# Designing a minibinder against a ZrgA family zinc uptake protein

The target is a ZrgA family zinc uptake protein from Marinobacter.

Target sequence: MKFSAPLAFAGIFALGFHCVPALAQQNLQAHQHGRAELQLAIAGEQIDLLLLTPAYNLVGFEHPPRSTEQHQTVDSATAWLERTALVNTDKQQCAPMQSDVQTSWNDEHTEHHDHGHDHAGHSDIEITQRLHCPGLTDATELETGLFGRFPGLEQLNTQWVGPNGQNAARLTPGEHRFKIAR

Starting minibinder: RRLIRLAQELFQLFKQLFQLLVDEFKRENRFDGDDDDERDRFYKRIFEPFLEGFRGLLRGLRERRKRKR

The two are predicted to dock like this:
Amino acid sequence: MKFSAPLAFAGIFALGFHCVPALAQQNLQAHQHGRAELQLAIAGEQIDLLLLTPAYNLVGFEHPPRSTEQHQTVDSATAWLERTALVNTDKQQCAPMQSDVQTSWNDEHTEHHDHGHDHAGHSDIEITQRLHCPGLTDATELETGLFGRFPGLEQLNTQWVGPNGQNAARLTPGEHRFKIAR
Amino acid sequence: RRLIRLAQELFQLFKQLFQLLVDEFKRENRFDGDDDDERDRFYKRIFEPFLEGFRGLLRGLRERRKRKR
Repeated sequence: MKFSAPLAFAGIFALGFHCVPALAQQNLQAHQHGRAELQLAIAGEQIDLLLLTPAYNLVGFEHPPRSTEQHQTVDSATAWLERTALVNTDKQQCAPMQSDVQTSWNDEHTEHHDHGHDHAGHSDIEITQRLHCPGLTDATELETGLFGRFPGLEQLNTQWVGPNGQNAARLTPGEHRFKIAR
Repeated sequence: RRLIRLAQELFQLFKQLFQLLVDEFKRENRFDGDDDDERDRFYKRIFEPFLEGFRGLLRGLRERRKRKR
């Protein structure tokens, strides 16, 4: 096969582009309270991750914060997400080298009001991190502290991809560790 | 957001590509260790572009937030 890598790459792109099925249009897995999606790319001692979750799971509501207490809840969640590695190895803590937390109501273009209104929409929180994880090349397991910090989170649908394999794991408060290929 | 969806789609495309590779090697009914090494080398060739693409999308998300500040 003259173009094994390019041919496989080109063929998959063509199939993926034309075969995004209407069912896969639900690949955001419907905005379900209690459930979130986590995707990890693992290479060397670095993890790049994307967490997508309904805001409800983290802060208990899905409208712009209205009360002082709601503002404090959002600020506390945001600060924790910005400074805390969302996954760690079972031996050493990862360090977040970059963190980004975004929601629609945190958009700086949204007019500030003395009170908020429920507009019947959904709000998601999108988190990206770049982590440095000492010992990751020798690690066989990762774990998350998300369930301990956010009691509203019941299930985390985790997908990971690394240089030696890929898999998925459904995590819960009782099962917050998962194996990775080493 | 469009960049978030692209990142999720890239993940799914890569997983589909991986499954196609596994199915092709199973269809050949090979148990030779050399075939396993070839599969692993080929997998790494598709993993590196995926990694660069995924990191680029995440970087793009972070850069858009900086411009809003």

All structures and outcomes here are computed predictions, untested by experiment.

## The helix 2 arginines and the middle of helix 1

For the R62V, R65E variant, the predicted strength of binding shrinks sharply against the starting design, which remains the parent. On binder helix 2, Arg62 hydrogen-bonds to target Gln98 and Thr128, while Arg65 forms salt bridges with target Glu82 and Asp100. The variant cannot be placed reliably, perhaps because valine offers no side-chain hydrogen bonds and glutamate brings negative charge to an acidic patch.

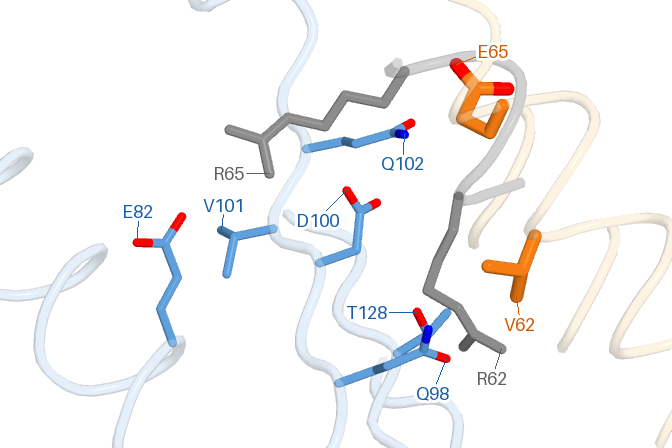
R62V and R65E overlaid on the parent's pose near target Glu82, Gln98, Asp100 and Thr128, with old side chains gray, new ones orange and target residues blue. Dashes in these pictures mark polar contacts in a single prediction; some don't hold up in repeat predictions, and the text doesn't count them.

F14M with K15D is a large predicted loss for binding. On helix 1, Phe14 rests on target Val161, whereas Met14 finds no steady partner. Lys15 lies against target Gln159 and hydrogen-bonds to Gln166, but the short Asp15 only grazes them. The binder shifts, and the lost bulk and reach may both contribute.

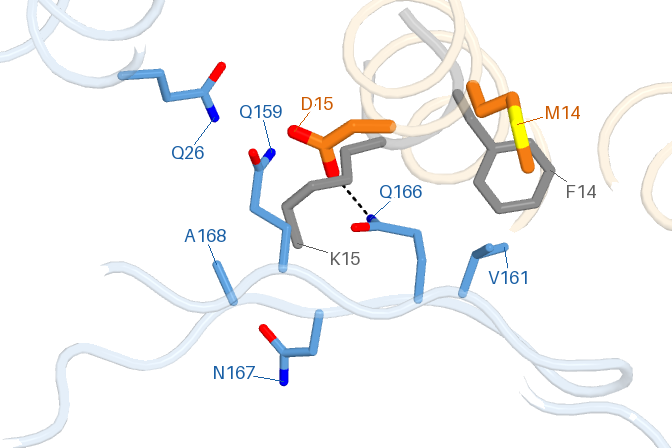
F14M and K15D near target Gln159, Val161 and Gln166.

The binder bearing F54R and R62Y is predicted to engage the target far less tightly than the parent does. Phe54, on helix 2, covers target Ala41 and Asp48. Arginine there puts charge over a small nonpolar residue, while tyrosine may not reproduce the hydrogen bonds of binder Arg62. No dependable pose emerges to test either explanation.

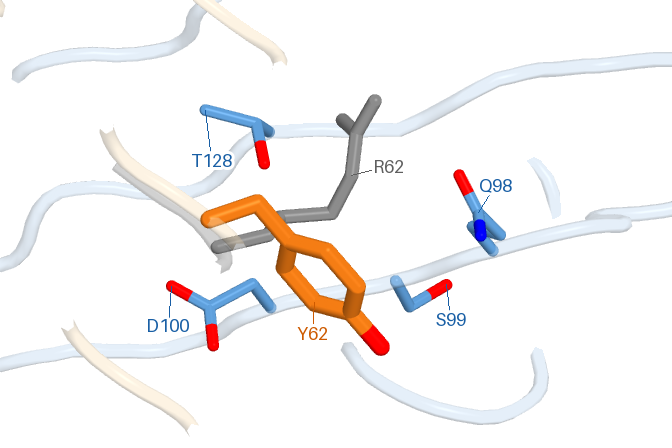
R62Y overlaid on the parent's pose near target Gln98, Asp100 and Thr128.

## The hydrophobic face

The F11M, F47W variant is predicted to show much weaker binding than the parent. Phe11, on helix 1, spans target strand residues Gln39, Leu40 and Gln159 through Val161. Phe47, on helix 2, meets target Ala43 and Val161 through Pro163. The variant's position is uncertain, but methionine may cover the strands poorly, and tryptophan may crowd the neighboring loop.

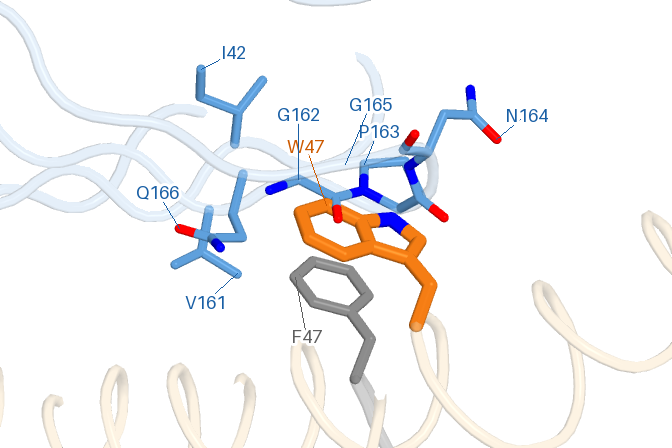
F47W overlaid on the parent's pose near target Val161, Gly162 and Pro163.

For the F11M, R65Y variant, the computed strength of binding falls steeply, with no clear docking position. The binder again gives up the broad Phe11 ring, and tyrosine cannot form Arg65's salt bridges to the target. Two large losses involving F11M cast suspicion on it, although each includes a second change.

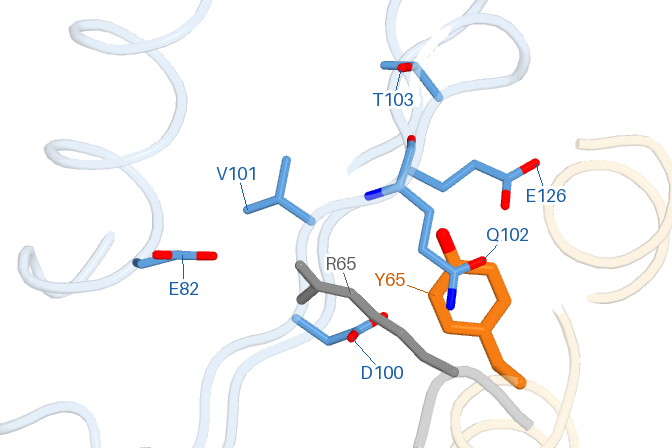
R65Y overlaid on the parent's pose near target Glu82, Asp100 and Gln102.

L20V with F54L is a major loss for modelled binding. Leu20, on helix 1, touches Ile12 in a target helix, and binder Phe54 lies over target Ala41. Both replacements are hydrophobic but smaller, and the complex is poorly defined, suggesting that size and shape matter at one or both sites.

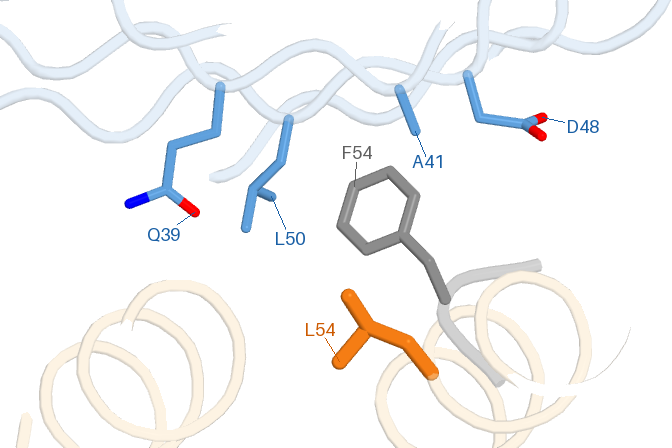
F54L near target Ala41 and Asp48.

The binder bearing Y43R and F54V is expected to hold the target much less tightly than the parent does. Tyr43, on helix 2, lies along the target's Pro163 loop and hydrogen-bonds to the backbone of Gly162 and Gly165. Arginine lacks its flat ring, and valine is much smaller than binder Phe54 and less suited to a helix. Either could explain why no credible pose is found.

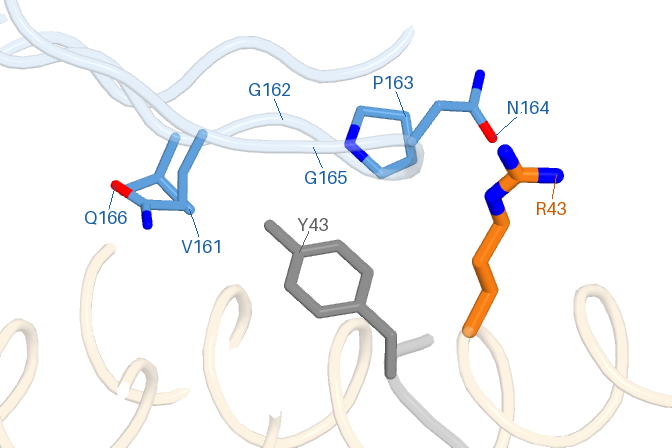
Y43R overlaid on the parent's pose near target Gly162, Pro163 and Gly165.

The F11K, L51M variant is expected to bind far more weakly than the parent. Leu51, on helix 2, touches target Ala43, and methionine is a fairly mild substitute. Lysine in place of binder Phe11 seems more disruptive, since it puts a charge where a ring covered the target's strands. The unresolved pose leaves this a chemical inference.

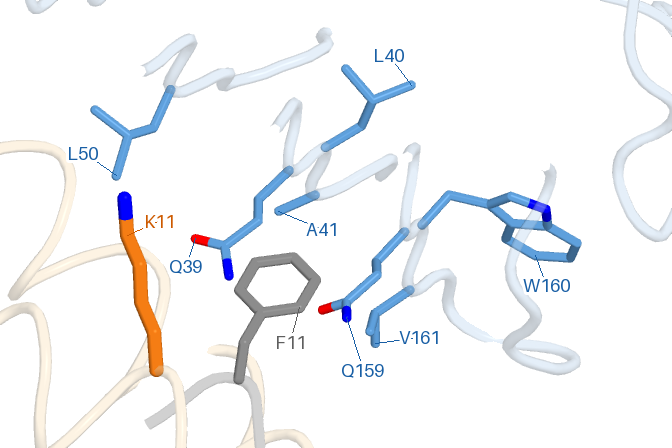
F11K overlaid on the parent's pose near target Gln39, Leu40, Gln159 and Val161.

For the L17R, L58R variant, the predicted strength of binding drops heavily. Leu17, on helix 1, contacts target Ile12, and Leu58, on helix 2, leans on target Asp48. Arginine could in principle pair with that aspartate, but no convincing complex forms. Replacing nonpolar packing with charge may cost too much.

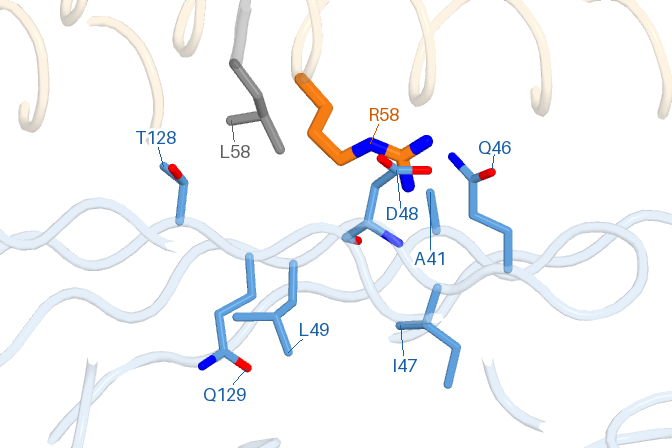
L58R overlaid on the parent's pose near target Asp48.

## Around the edges of the face

L20A with K44R is a predicted loss for binding. Binder Ala20 no longer holds Leu20's contact with target Ile12. On helix 2, Lys44 only brushes target Pro163 and Asn164, and Arg44 has no lasting contact. Binder Tyr43 also loses its hydrogen bonds to the target backbone, so the cost may extend beyond the changed residues.

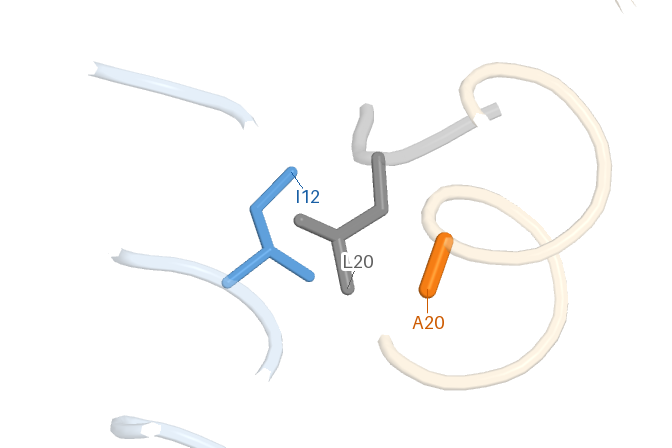
L20A near target Ile12.

The binder bearing R5Q and R55K is modelled as engaging the target far less tightly than the parent does. Arg5, on helix 1, rests on target Leu28, and Arg55, on helix 2, forms a salt bridge with target Asp48. Lysine keeps the charge but lacks arginine's reach and forked tip, while glutamine is shorter and neutral. With no trustworthy pose, the cause stays open.

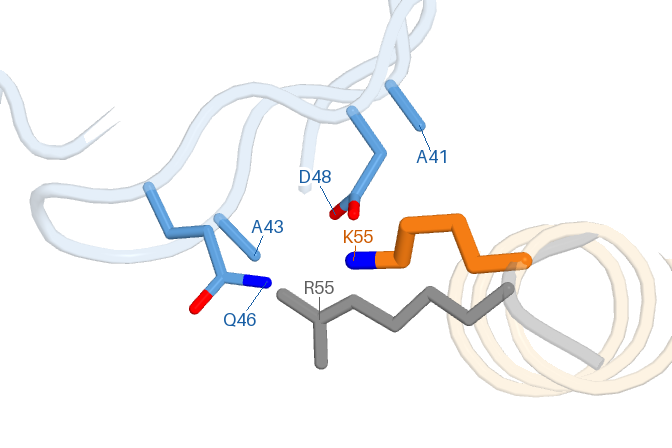
R55K overlaid on the parent's pose near target Asp48.

## Helix 1 along the target's strands

The K15M, V22R variant is predicted to show stronger binding than the parent, and it becomes the new parent. Like Lys15, binder Met15 lies against target Gln159 and Gln166, but it also reaches Val161 and Asn167 and has a backbone-mediated hydrogen bond with Gln166. Neither Val22 nor Arg22 contacts the target steadily.

The pose shifts, bringing binder Phe11 onto target Ala41 and binder Phe18 onto Gly165. Binder Leu20 leaves target Ile12, and the hydrogen bonds from binder Gln12 and Tyr43 to target Gln159 and Gly162 lapse. A long, uncharged side chain plausibly suits position 15, though V22R may contribute indirectly.

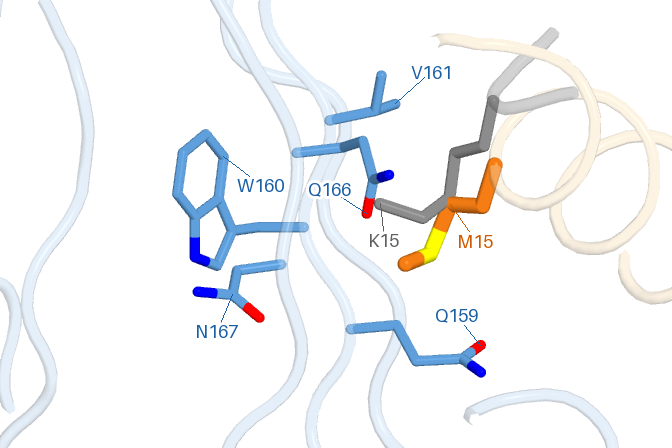
K15M near target Gln159, Val161, Gln166 and Asn167, with the old binder overlaid on the new pose.

For the Q8R, F18L variant, the expected strength of binding shrinks greatly, so the K15M, V22R parent stays. Binder Gln8 touches target Gln39, and Arg8 adds a salt bridge to Glu37, a backbone-mediated hydrogen bond with Gln39 and packing on Leu52. Binder Leu18 keeps Phe18's contact with target Gln166 but loses Gly165, and the pose moves. The contacts do not readily explain so large a loss: a new salt bridge is no guarantee of a better design.

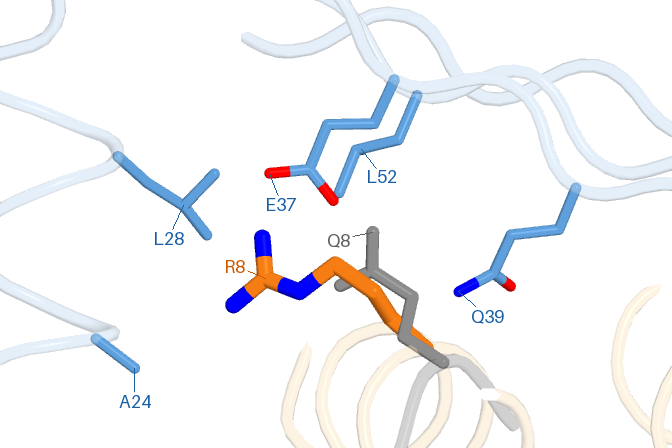
Q8R near target Glu37, Gln39 and Leu52, with the old binder overlaid on the new pose.

## Helix 2 and the N-terminus

R39M with L58W is a severe loss for computed binding. In this parent, Arg39 on helix 2 hydrogen-bonds to target Asn164, which methionine's side chain is ill suited to do. Tryptophan may be too bulky where binder Leu58 meets target Asp48. The variant has no well-defined placement.

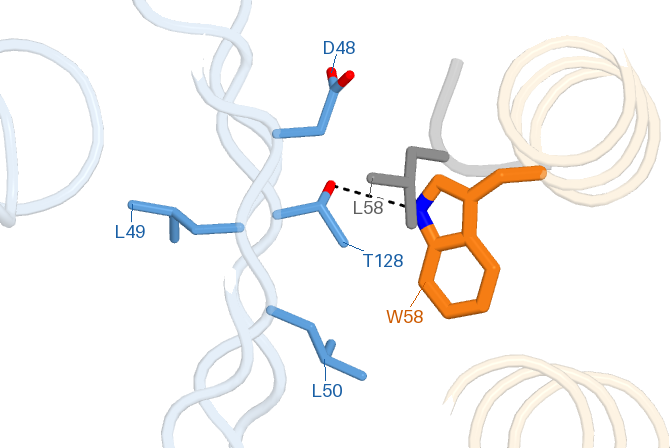
L58W near target Asp48.

The binder bearing R1S and D40R is predicted to engage the target more tightly than the parent does, and both changes are kept. At the binder's N-terminus, Arg1 by now only skims target Ser104 and Glu126, whereas Ser1 has a backbone-mediated hydrogen bond with Glu126. On helix 2, neither Asp40 nor Arg40 stays in touch with the target, and binder Leu58 leaves target Asp48. The new bond may help, as may reversing the charge at 40 near an acidic target, but the two effects cannot be separated.

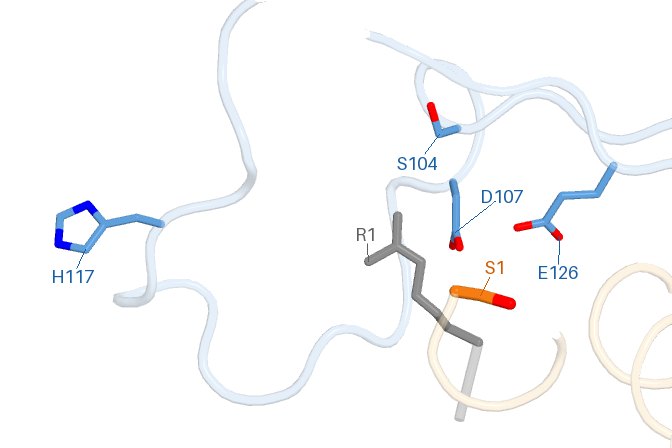
R1S near target Ser104 and Glu126.

## The whole interface

The best design carries R1S, K15M, V22R and D40R. It has a confidently modelled interface and is predicted to bind far better than the starting design.

Final sequence: SRLIRLAQELFQLFMQLFQLLRDEFKRENRFDGDDDDERRRFYKRIFEPFLEGFRGLLRGLRERRKRKR

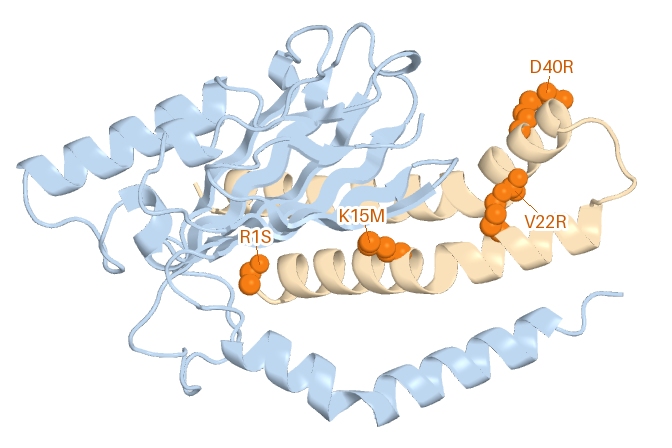
The final complex, with the target pale blue, the binder pale orange and side chains that differ from the start shown as orange spheres.

Since every variant pairs two changes, preferences at single positions are inferences. The predictions favor an aromatic face around target Val161, built from binder Phe11, Phe14, Phe18, Phe47 and Phe50. Binder Tyr43 extends it onto target Pro163, and Phe54 onto Ala41. Position 15 appears to suit a long, nonpolar side chain against target Gln159 and Gln166 through Ala168, and Leu20 supplies the reach to target Ile12.

Around that face, the predictions favor keeping binder Arg55 for target Asp48, Arg62 for Gln98 and Thr128, Arg5 for Asp124 and Gln8 for Glu37. Binder Arg65 ends up against target Gln102, without its original salt bridges, and a small, polar Ser1 suits target Glu126. The predictions disfavor shrinking or charging the aromatic residues, shortening Leu20, placing acids at binder positions 15 or 65, and adding bulk at 47 or 58.